Tuning a minibinder against bacterial D-aminoacyl-tRNA deacylase

The starting design is a 66-residue minibinder that lays its first helix across a sheet of bacterial D-aminoacyl-tRNA deacylase and pairs its third strand with one of the enzyme's strands. All structures and binding outcomes here come from computation, not measurement.

Target sequence: MDAGKNHEWLKKGNHVRKSKAGERGRMKAVIQRVSRAEVRVDDKITGTIGAGIVVLLGVGQDDTATDAEKLCAKIAGLRIFEDARGRMNLSLMEINGEILVVSQFTLMADCSRGRRPSFVKAAPPDRAEILYDHFVETCRCLGIPTATGRFRTVMEVSLTNSGPVTLMLDSRGKKDKE

Starting binder: QNSHPLARLLIKAHERAEELLRENDRKGKGDVVEFDLEEGVEKLKVRAFWDKEEKEVEILRLRLEQ

Here is the predicted structure of the unmutated complex.
């Protein structure tokens, strides 16, 4: 249980659900364990990290600040780093790792209705940016050094895989015990 | 497997890079490879090399659009 301000607003919960429109988007992340990573926009570095995690973040139409907080907490607590015996028993925070957050709206693509992908589940850009920024701020409030790309740009990500370890998470689904 | 295409492509990028780098090593070629991958709407342009000091494959470039 986090302390202070993070707890107070989580306690209020979400009193209003958005209207249901068939399948709703869920905030999604693809994470990649790295020994280093950076992101460039127009050949300029906008973010760089050492050992830690790259997060490719997709924000859905019905996502809330709570979804960002839940997803951030899941990522921070994943035991995907090796301990002294080589077992994946350590979390990002336990190794004092860093996180690089990159927006990737295509994670919200829906290809179930034919060959043309649909992005109806993706949040409109302005809302997506607010929640993306909230996700980043949540990581920083947990004490995780956090770097970012630039929202709504073509980004080139450079990384050194560690493992590799690649996972898909969302804010509302249960993850298996991996 | 129900993982998203992007997750599959990241896994494939590592696997393909290892394959090509091993082939290059057998042929006495360089330590850098380039290739493209796509699945669904996801496209990756990959440049990778063998980092001899870390004994790891490094992905030098993943081009992500918007």
């Amino acid at each position: 249980m986090d302390a202070g301000k993070n707890h107070e607003w989580l306690k209020k919960g979400n009193h209003v659900r958005k209207s249901k429109a068939g399948e709703r988007g869920r905030m999604k992340a693809v994470i990649q364990r790295v020994s280093r990573a950076e992101v460039r926009v127009d050949d300029k570095i906008t973010g760089t990290i050492g050992a830690g995690i790259v997060v490719l973040l997709g924000v859905g139409q019905d996502d809330t600040a709570t979804d960002a907080e839940k997803l951030c907490a899941k990522i921070a607590g994943l035991r995907i780093f090796e301990d002294a015996r080589g077992r994946m028993n350590l979390s990002l925070m336990e190794i004092n790792g860093e996180i690089l957050v990159v927006s990737q709206f295509t994670l919200m693509a829906d290809c179930s209705r034919g060959r043309r992908p649909s992005f109806v589940k993706a949040a409109p850009p302005d809302r997506a940016e607010i929640l993306y920024d909230h996700f980043v701020e949540t990581c920083r409030c947990l004490g995780i050094p956090t770097a970012t790309g630039r929202f709504r740009t073509v980004m080139e990500v450079s990384l050194t895989n560690s493992g590799p370890v690649t996972l898909m998470l969302d804010s509302r689904g249960k993850k298996d015990k991996e | 497997q129900n993982s998203h295409p992007l997750a599959r492509l990241l896994i494939k990028a590592h696997e393909r890079a290892e394959e090509l780098l091993r082939e290059n090593d057998r042929k006495g070629k360089g330590d850098v490879v380039e290739f493209d991958l796509e699945e669904g709407v996801e496209k990756l342009k990959v440049r990778a090399f063998w980092d001899k000091e870390e004994k790891e494959v490094e992905i030098l470039r993943l081009r992500l659009e918007q």

Residues belong to the binder unless labelled as the target's. Along the helix, L6 rests on target L56 and L107, A7 on target V30, and L10 and I11 on target T166, while H14 hydrogen bonds to target N161. In the third strand, the backbones of I59, L62 and L64 pair with target L159, V157 and M155. Nearby, E42 hydrogen bonds to target T106, and D51 and E58 form salt bridges with target R36. Each design is made from and compared with the baseline, meaning the best sequence so far.

The first design carries L6M, which is predicted to destabilize the complex. The leucine sits against the nonpolar side chains of target L56 and L107, whereas the methionine variant cannot be placed reliably. Methionine is also nonpolar but more flexible, so it may anchor the helix less well in this particular background. L6 stays.

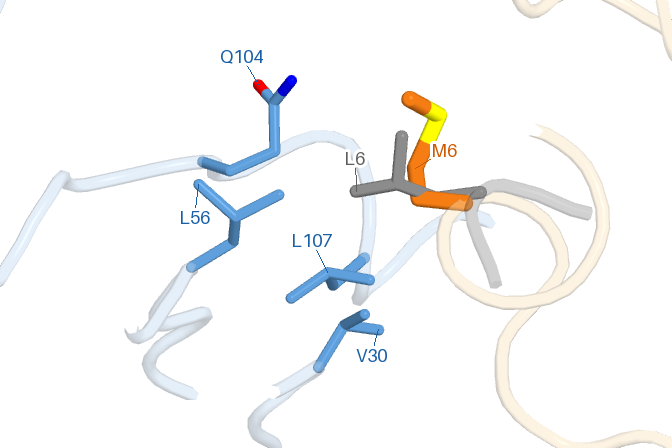
L6M laid onto the baseline pose near target V30, L56, Q104 and L107, with the old side chain gray, the new one orange and target residues blue. Throughout, dashed lines are the polar contacts of just the one model drawn; the text goes by what most predictions agree on, which may be fewer bonds.

With A7Y/L64I, predicted binding is reduced. A7 fits against target V30 and L64 pairs with the backbone of target M155, but the variant has no dependable pose. Tyrosine may be too large for the space under the helix, though the strand substitution could also be responsible. Neither is kept.

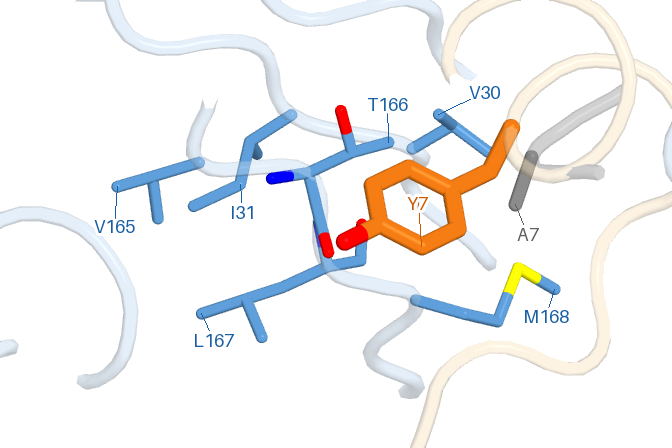
A7Y overlaid on the baseline pose, with target V30, I31, T166 and M168.

The H4R/L62R design is predicted to be deleterious. H4, in the loop before the helix, touches target L107 and M168 and hydrogen bonds to the backbone of the former. L62 pairs with target V157 and leans on target L159. Both substitutions put a long, charged side chain beside nonpolar ones, a plausible reason why no convincing binding mode emerges. The baseline stands.

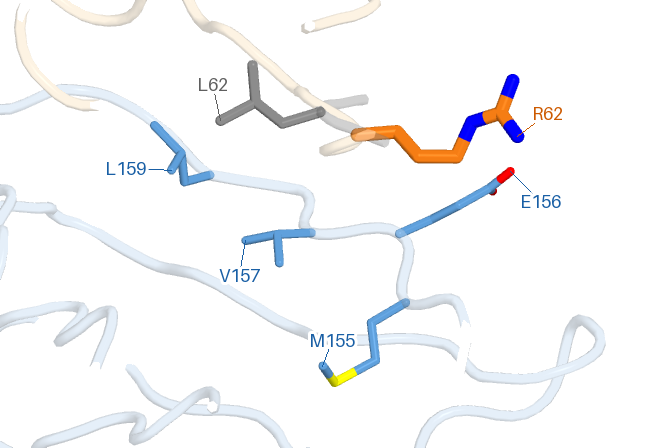
L62R superimposed on the baseline pose beside target M155, E156, V157 and L159.

Next comes H4S/Q66N, which is predicted to stabilize the complex. Serine keeps the contact with target M168 but gives up the histidine's packing and hydrogen bond at target L107. At the C terminus, asparagine lies on target F105 just as glutamine does. Both side chains are smaller, but these contacts do not explain the gain, and neither substitution can be credited alone. The pair enters the baseline.

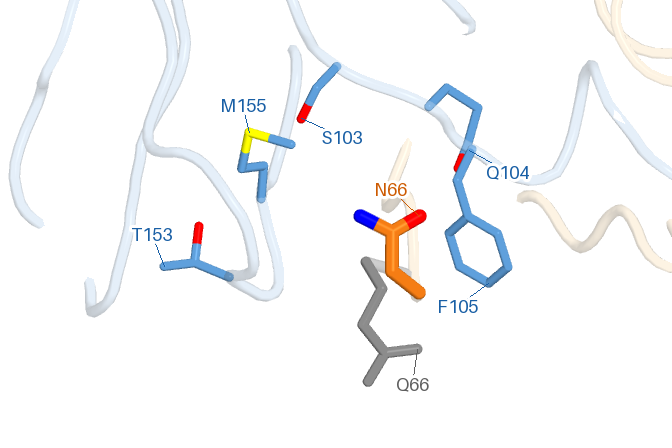
Q66N with target S103, Q104, F105, T153 and M155.

R61E is predicted to be strongly deleterious. In the baseline, R61 lies against target E156 and forms a salt bridge with it. Glutamate would place a negative charge beside another, and that repulsion probably contributes to the lack of a reliable pose. Arginine is retained.

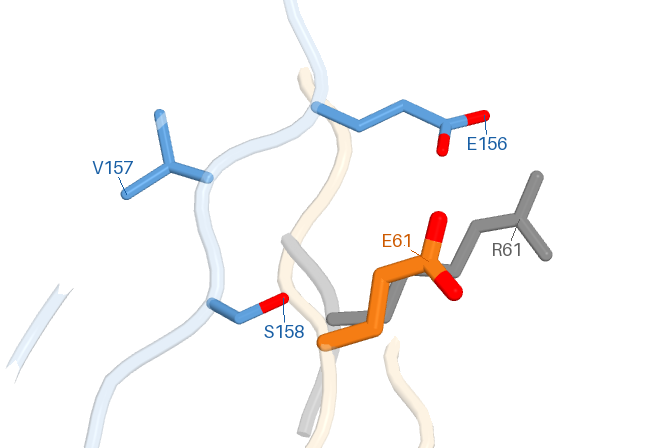
R61E laid onto the baseline pose next to target E156, V157 and S158.

For R63K, predicted binding is essentially unchanged. The arginine rests on target V154 and forms a salt bridge with target E156, while lysine only grazes target Q104, M155 and E156. L62 also loses its packing against target V157. These interactions seem to matter little, at least while position 63 stays positive. The baseline keeps R63.

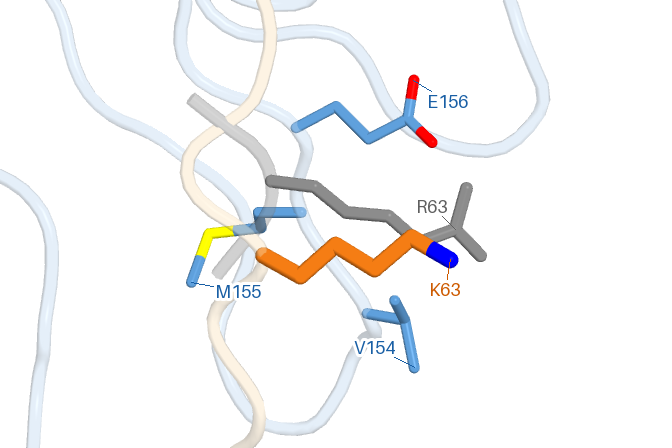
R63K alongside target V154, M155 and E156.

The substitution I11Q is predicted to destabilize the complex greatly. I11 covers target T166 from the helix, and with glutamine the binder finds no well-defined position. Threonine has a methyl group for an aliphatic partner to rest on, and a polar amide is likely a poor replacement in that role. I11 remains.

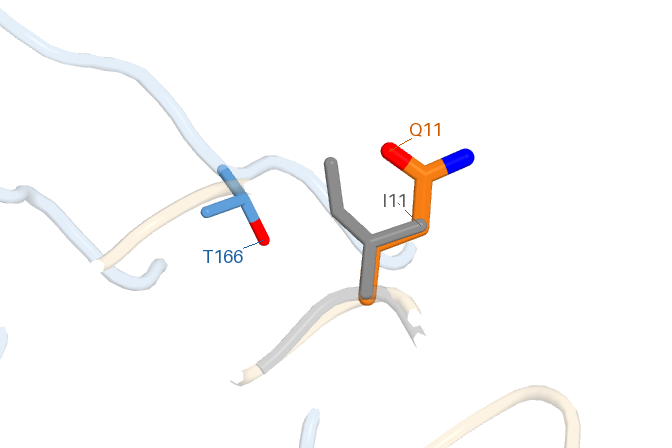
I11Q overlaid on the baseline pose at target T166.

With E58V/I59L, predicted binding is sharply reduced. E58 forms a salt bridge with target R36 and touches target T160, and I59 pairs with the backbone of target L159. The variant gives no trustworthy pose. Removing an acid near target R36 without supplying another may be the cost, but the two substitutions cannot be separated, and both are dropped.

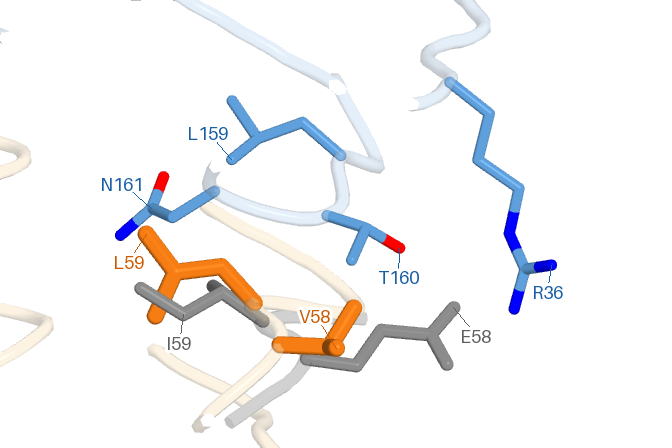
E58V/I59L placed on the baseline pose, with target R36, L159, T160 and N161.

The R26K/I59E design is predicted to be highly beneficial. Position 26, on the helix, has no steady contact with the target before or after. E59 forms a salt bridge with target R36, and both hydrogen bonds to and rests on target S158. The backbone pairing with target L159 passes from position 59 to L60, E58 gains a backbone hydrogen bond with target T160, and R61 now reaches target S158. In exchange, R61 loses its salt bridge with target E156, V41 its packing on target T106, and L62 its packing on target V157.

This looks like a local shift in strand register, with position 59 facing an arginine and a serine that suit a carboxylate. That makes I59E the likelier contributor, although it is not tested alone. Both substitutions are carried forward.

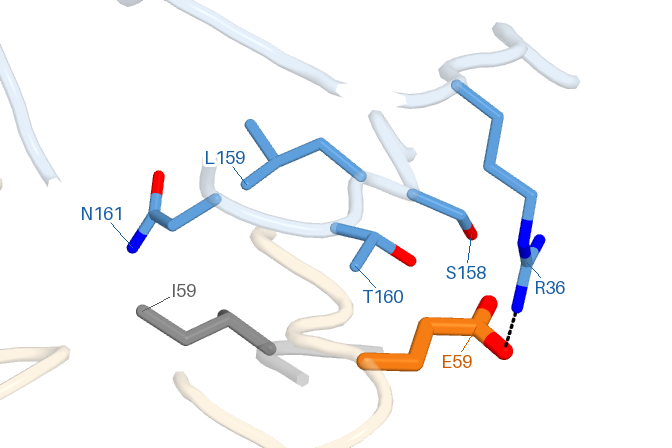
I59E among target R36, S158, L159, T160 and N161.

L64K is predicted to destabilize the complex severely. In this baseline the leucine only brushes target L56, Q104 and M155, so its contacts understate the effect. Those surroundings are largely nonpolar and may not accommodate a charge, but the lysine variant has no reliable pose in which to check. Leucine stays.

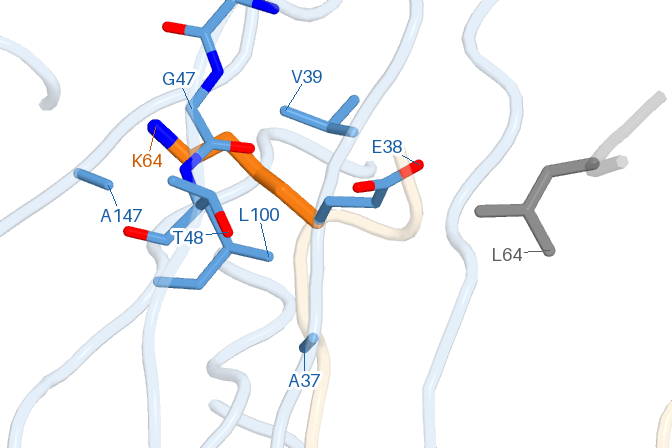
L64K in the variant laid onto the baseline pose, with target residues including A37, E38, V39 and L100.

With D36E, predicted binding is improved. This position is in the binder's first strand, and neither acid makes a lasting contact with the target. The extra methylene might act through the binder's own fold, but the interface offers no explanation. E36 joins the baseline.

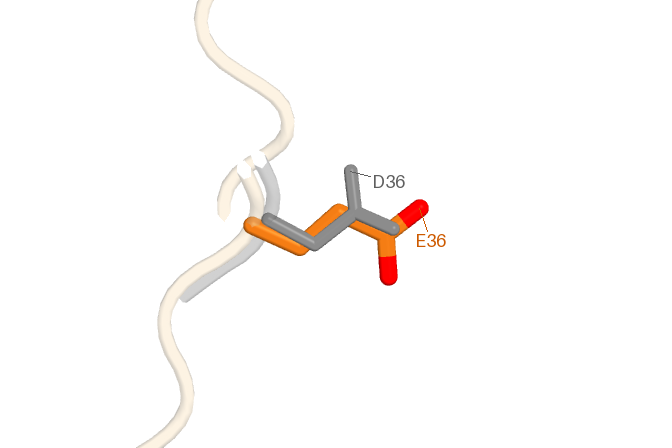
D36E on the binder, with no target residue close enough to draw.

The pair S4I/E58L is predicted to be deleterious. Isoleucine touches target M168 as serine does. Leucine at 58 loses the backbone hydrogen bond with target T160 and only skims target L159, T160 and N161, and E59 stops packing on target S158. New contacts appear, from S3 to target M168, E42 to target Q104 and D51 to target R36, but apparently do not compensate. A loosening of this end of the strand is one reading, and neither substitution is adopted.

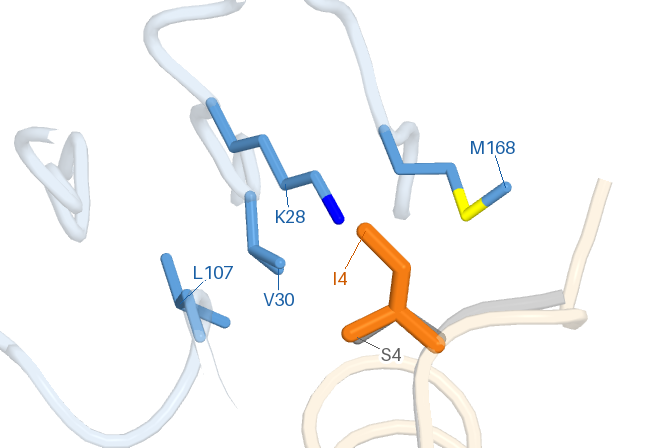
S4I near target K28, V30, L107 and M168.

For A7L/R61E, predicted binding is greatly reduced. The baseline has A7 against target V30 and R61 along target E156 and S158, while the variant cannot be positioned with confidence. R61E has already been strongly unfavorable alone and could account for this. Leucine may also crowd the site under the helix, but that remains unproven. The baseline is kept.

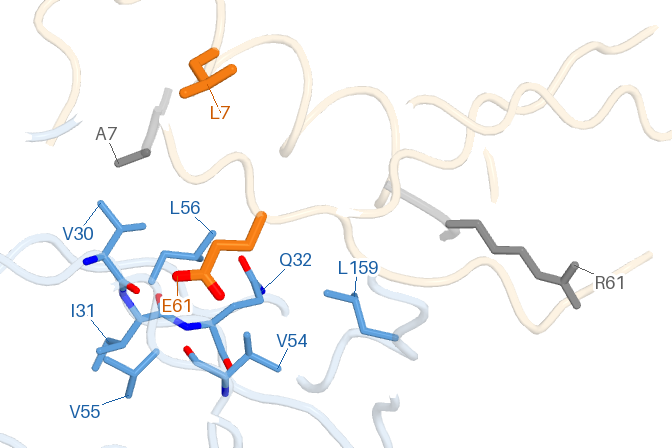
A7L/R61E superimposed on the baseline pose, with target V30, Q32, L56 and L159.

L10Q/R61Y is predicted to be very deleterious. L10 makes light contact with target V30, Q32, L56 and T166, and R61 lies over target E156 and S158. No credible pose results. The design makes the helix face more polar and removes a positive charge beside a target acid, and either could be the cause. Both substitutions are discarded.

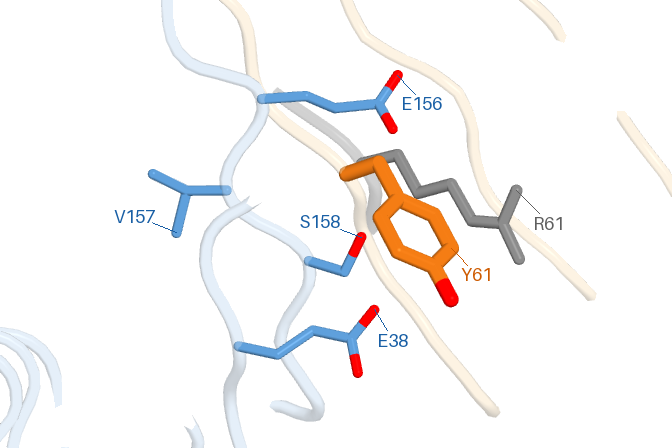
R61Y overlaid on the baseline pose near target E38, E156, V157 and S158.

The L60P/N66Q design is predicted to destabilize the complex by a wide margin. L60 both pairs with and packs against target L159, while N66 rests on target F105 and pairs with the backbone of target T153. The variant's placement is uncertain. Proline lacks a backbone NH and fits poorly in a paired strand, so it is the main suspect, though N66Q may contribute. Neither is retained.

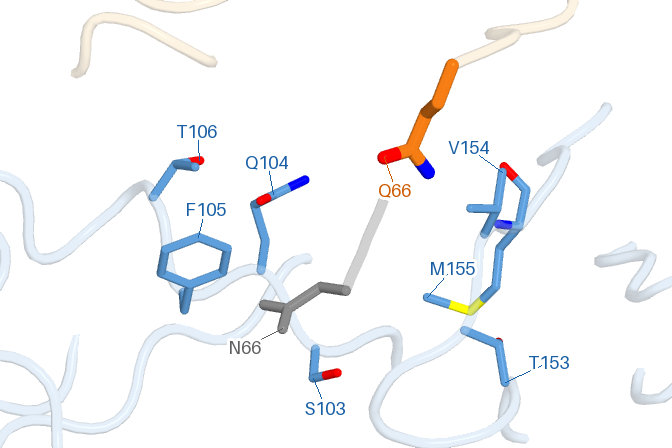
N66Q laid onto the baseline pose beside target S103, F105, T153 and M155.

With L60H, predicted binding is reduced. Histidine preserves the backbone pairing and packing with target L159 and also reaches target N161. E58 gains hydrogen bonds to target N161 but loses its bond to target T160, and R61 regains a salt bridge with target E156. Meanwhile H14 loses both its hydrogen bond and its packing at target N161. The strand may be gaining contacts at the helix's expense, and histidine is probably a poorer partner for the target's leucine. L60 stays.

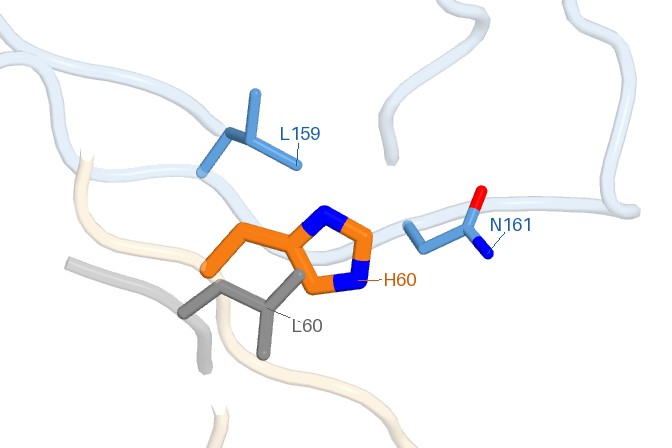
L60H with target L159 and N161.

The combination L6M/H14R/E58R is predicted to be beneficial. M6 rests on target L56, Q104 and L107, as the leucine does. R14 keeps the packing on target N161 and P164 but not the histidine's hydrogen bond. R58 retains the backbone hydrogen bond with target T160, which needs no acidic side chain. With no new contacts, the source of the gain is unclear. L6M alone is unfavorable in the starting design, so either its effect depends on context or the arginines outweigh it. All three are kept.

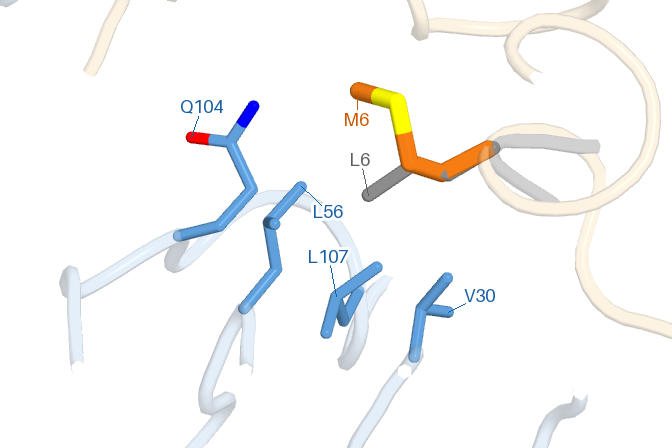
L6M surrounded by target V30, L56, Q104 and L107.

That design is the best overall. It carries H4S/L6M/H14R/R26K/D36E/E58R/I59E/Q66N, its interface is modelled with confidence, and its predicted binding is greatly improved over the start.

Final binder: QNSSPMARLLIKARERAEELLRENDKKGKGDVVEFELEEGVEKLKVRAFWDKEEKEVRELRLRLEN

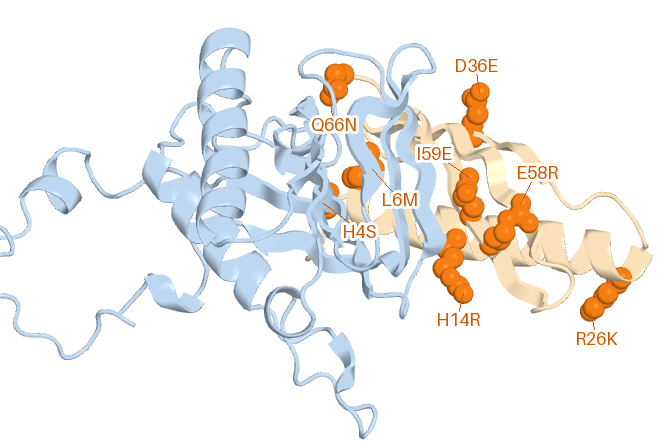
The whole final complex, with the target pale blue, the binder pale orange and the side chains that differ from the start as orange spheres.

Against this target, the predictions favor a strand whose backbone pairs at positions 60, 62 and 64 with target L159, V157 and M155, with leucine at each. Between and beside these leucines they favor complementary charges: glutamate at 59 for target R36 and S158, and arginine at 61 over target E156, even though it ends up near target R40. Position 63 accepts arginine or lysine. Position 58 keeps its backbone bond to target T160 as glutamate or arginine, while designs with valine or leucine there fare worse.

On the helix, the predictions favor a nonpolar face: leucine or, in the final context, methionine at 6, a small alanine at 7 against target V30, and aliphatic residues at 10 and 11 over target T166. Histidine or arginine at 14 covers target N161 and P164, and the short polar S4 and N66 suit the edges. The clearest things to avoid are glutamine at 11, histidine at 60, an acid at 61 and lysine at 64. Bulk at 7, glutamine at 10, proline at 60 and arginine at 62 also look unfavorable, although that evidence comes only from designs with more than one substitution.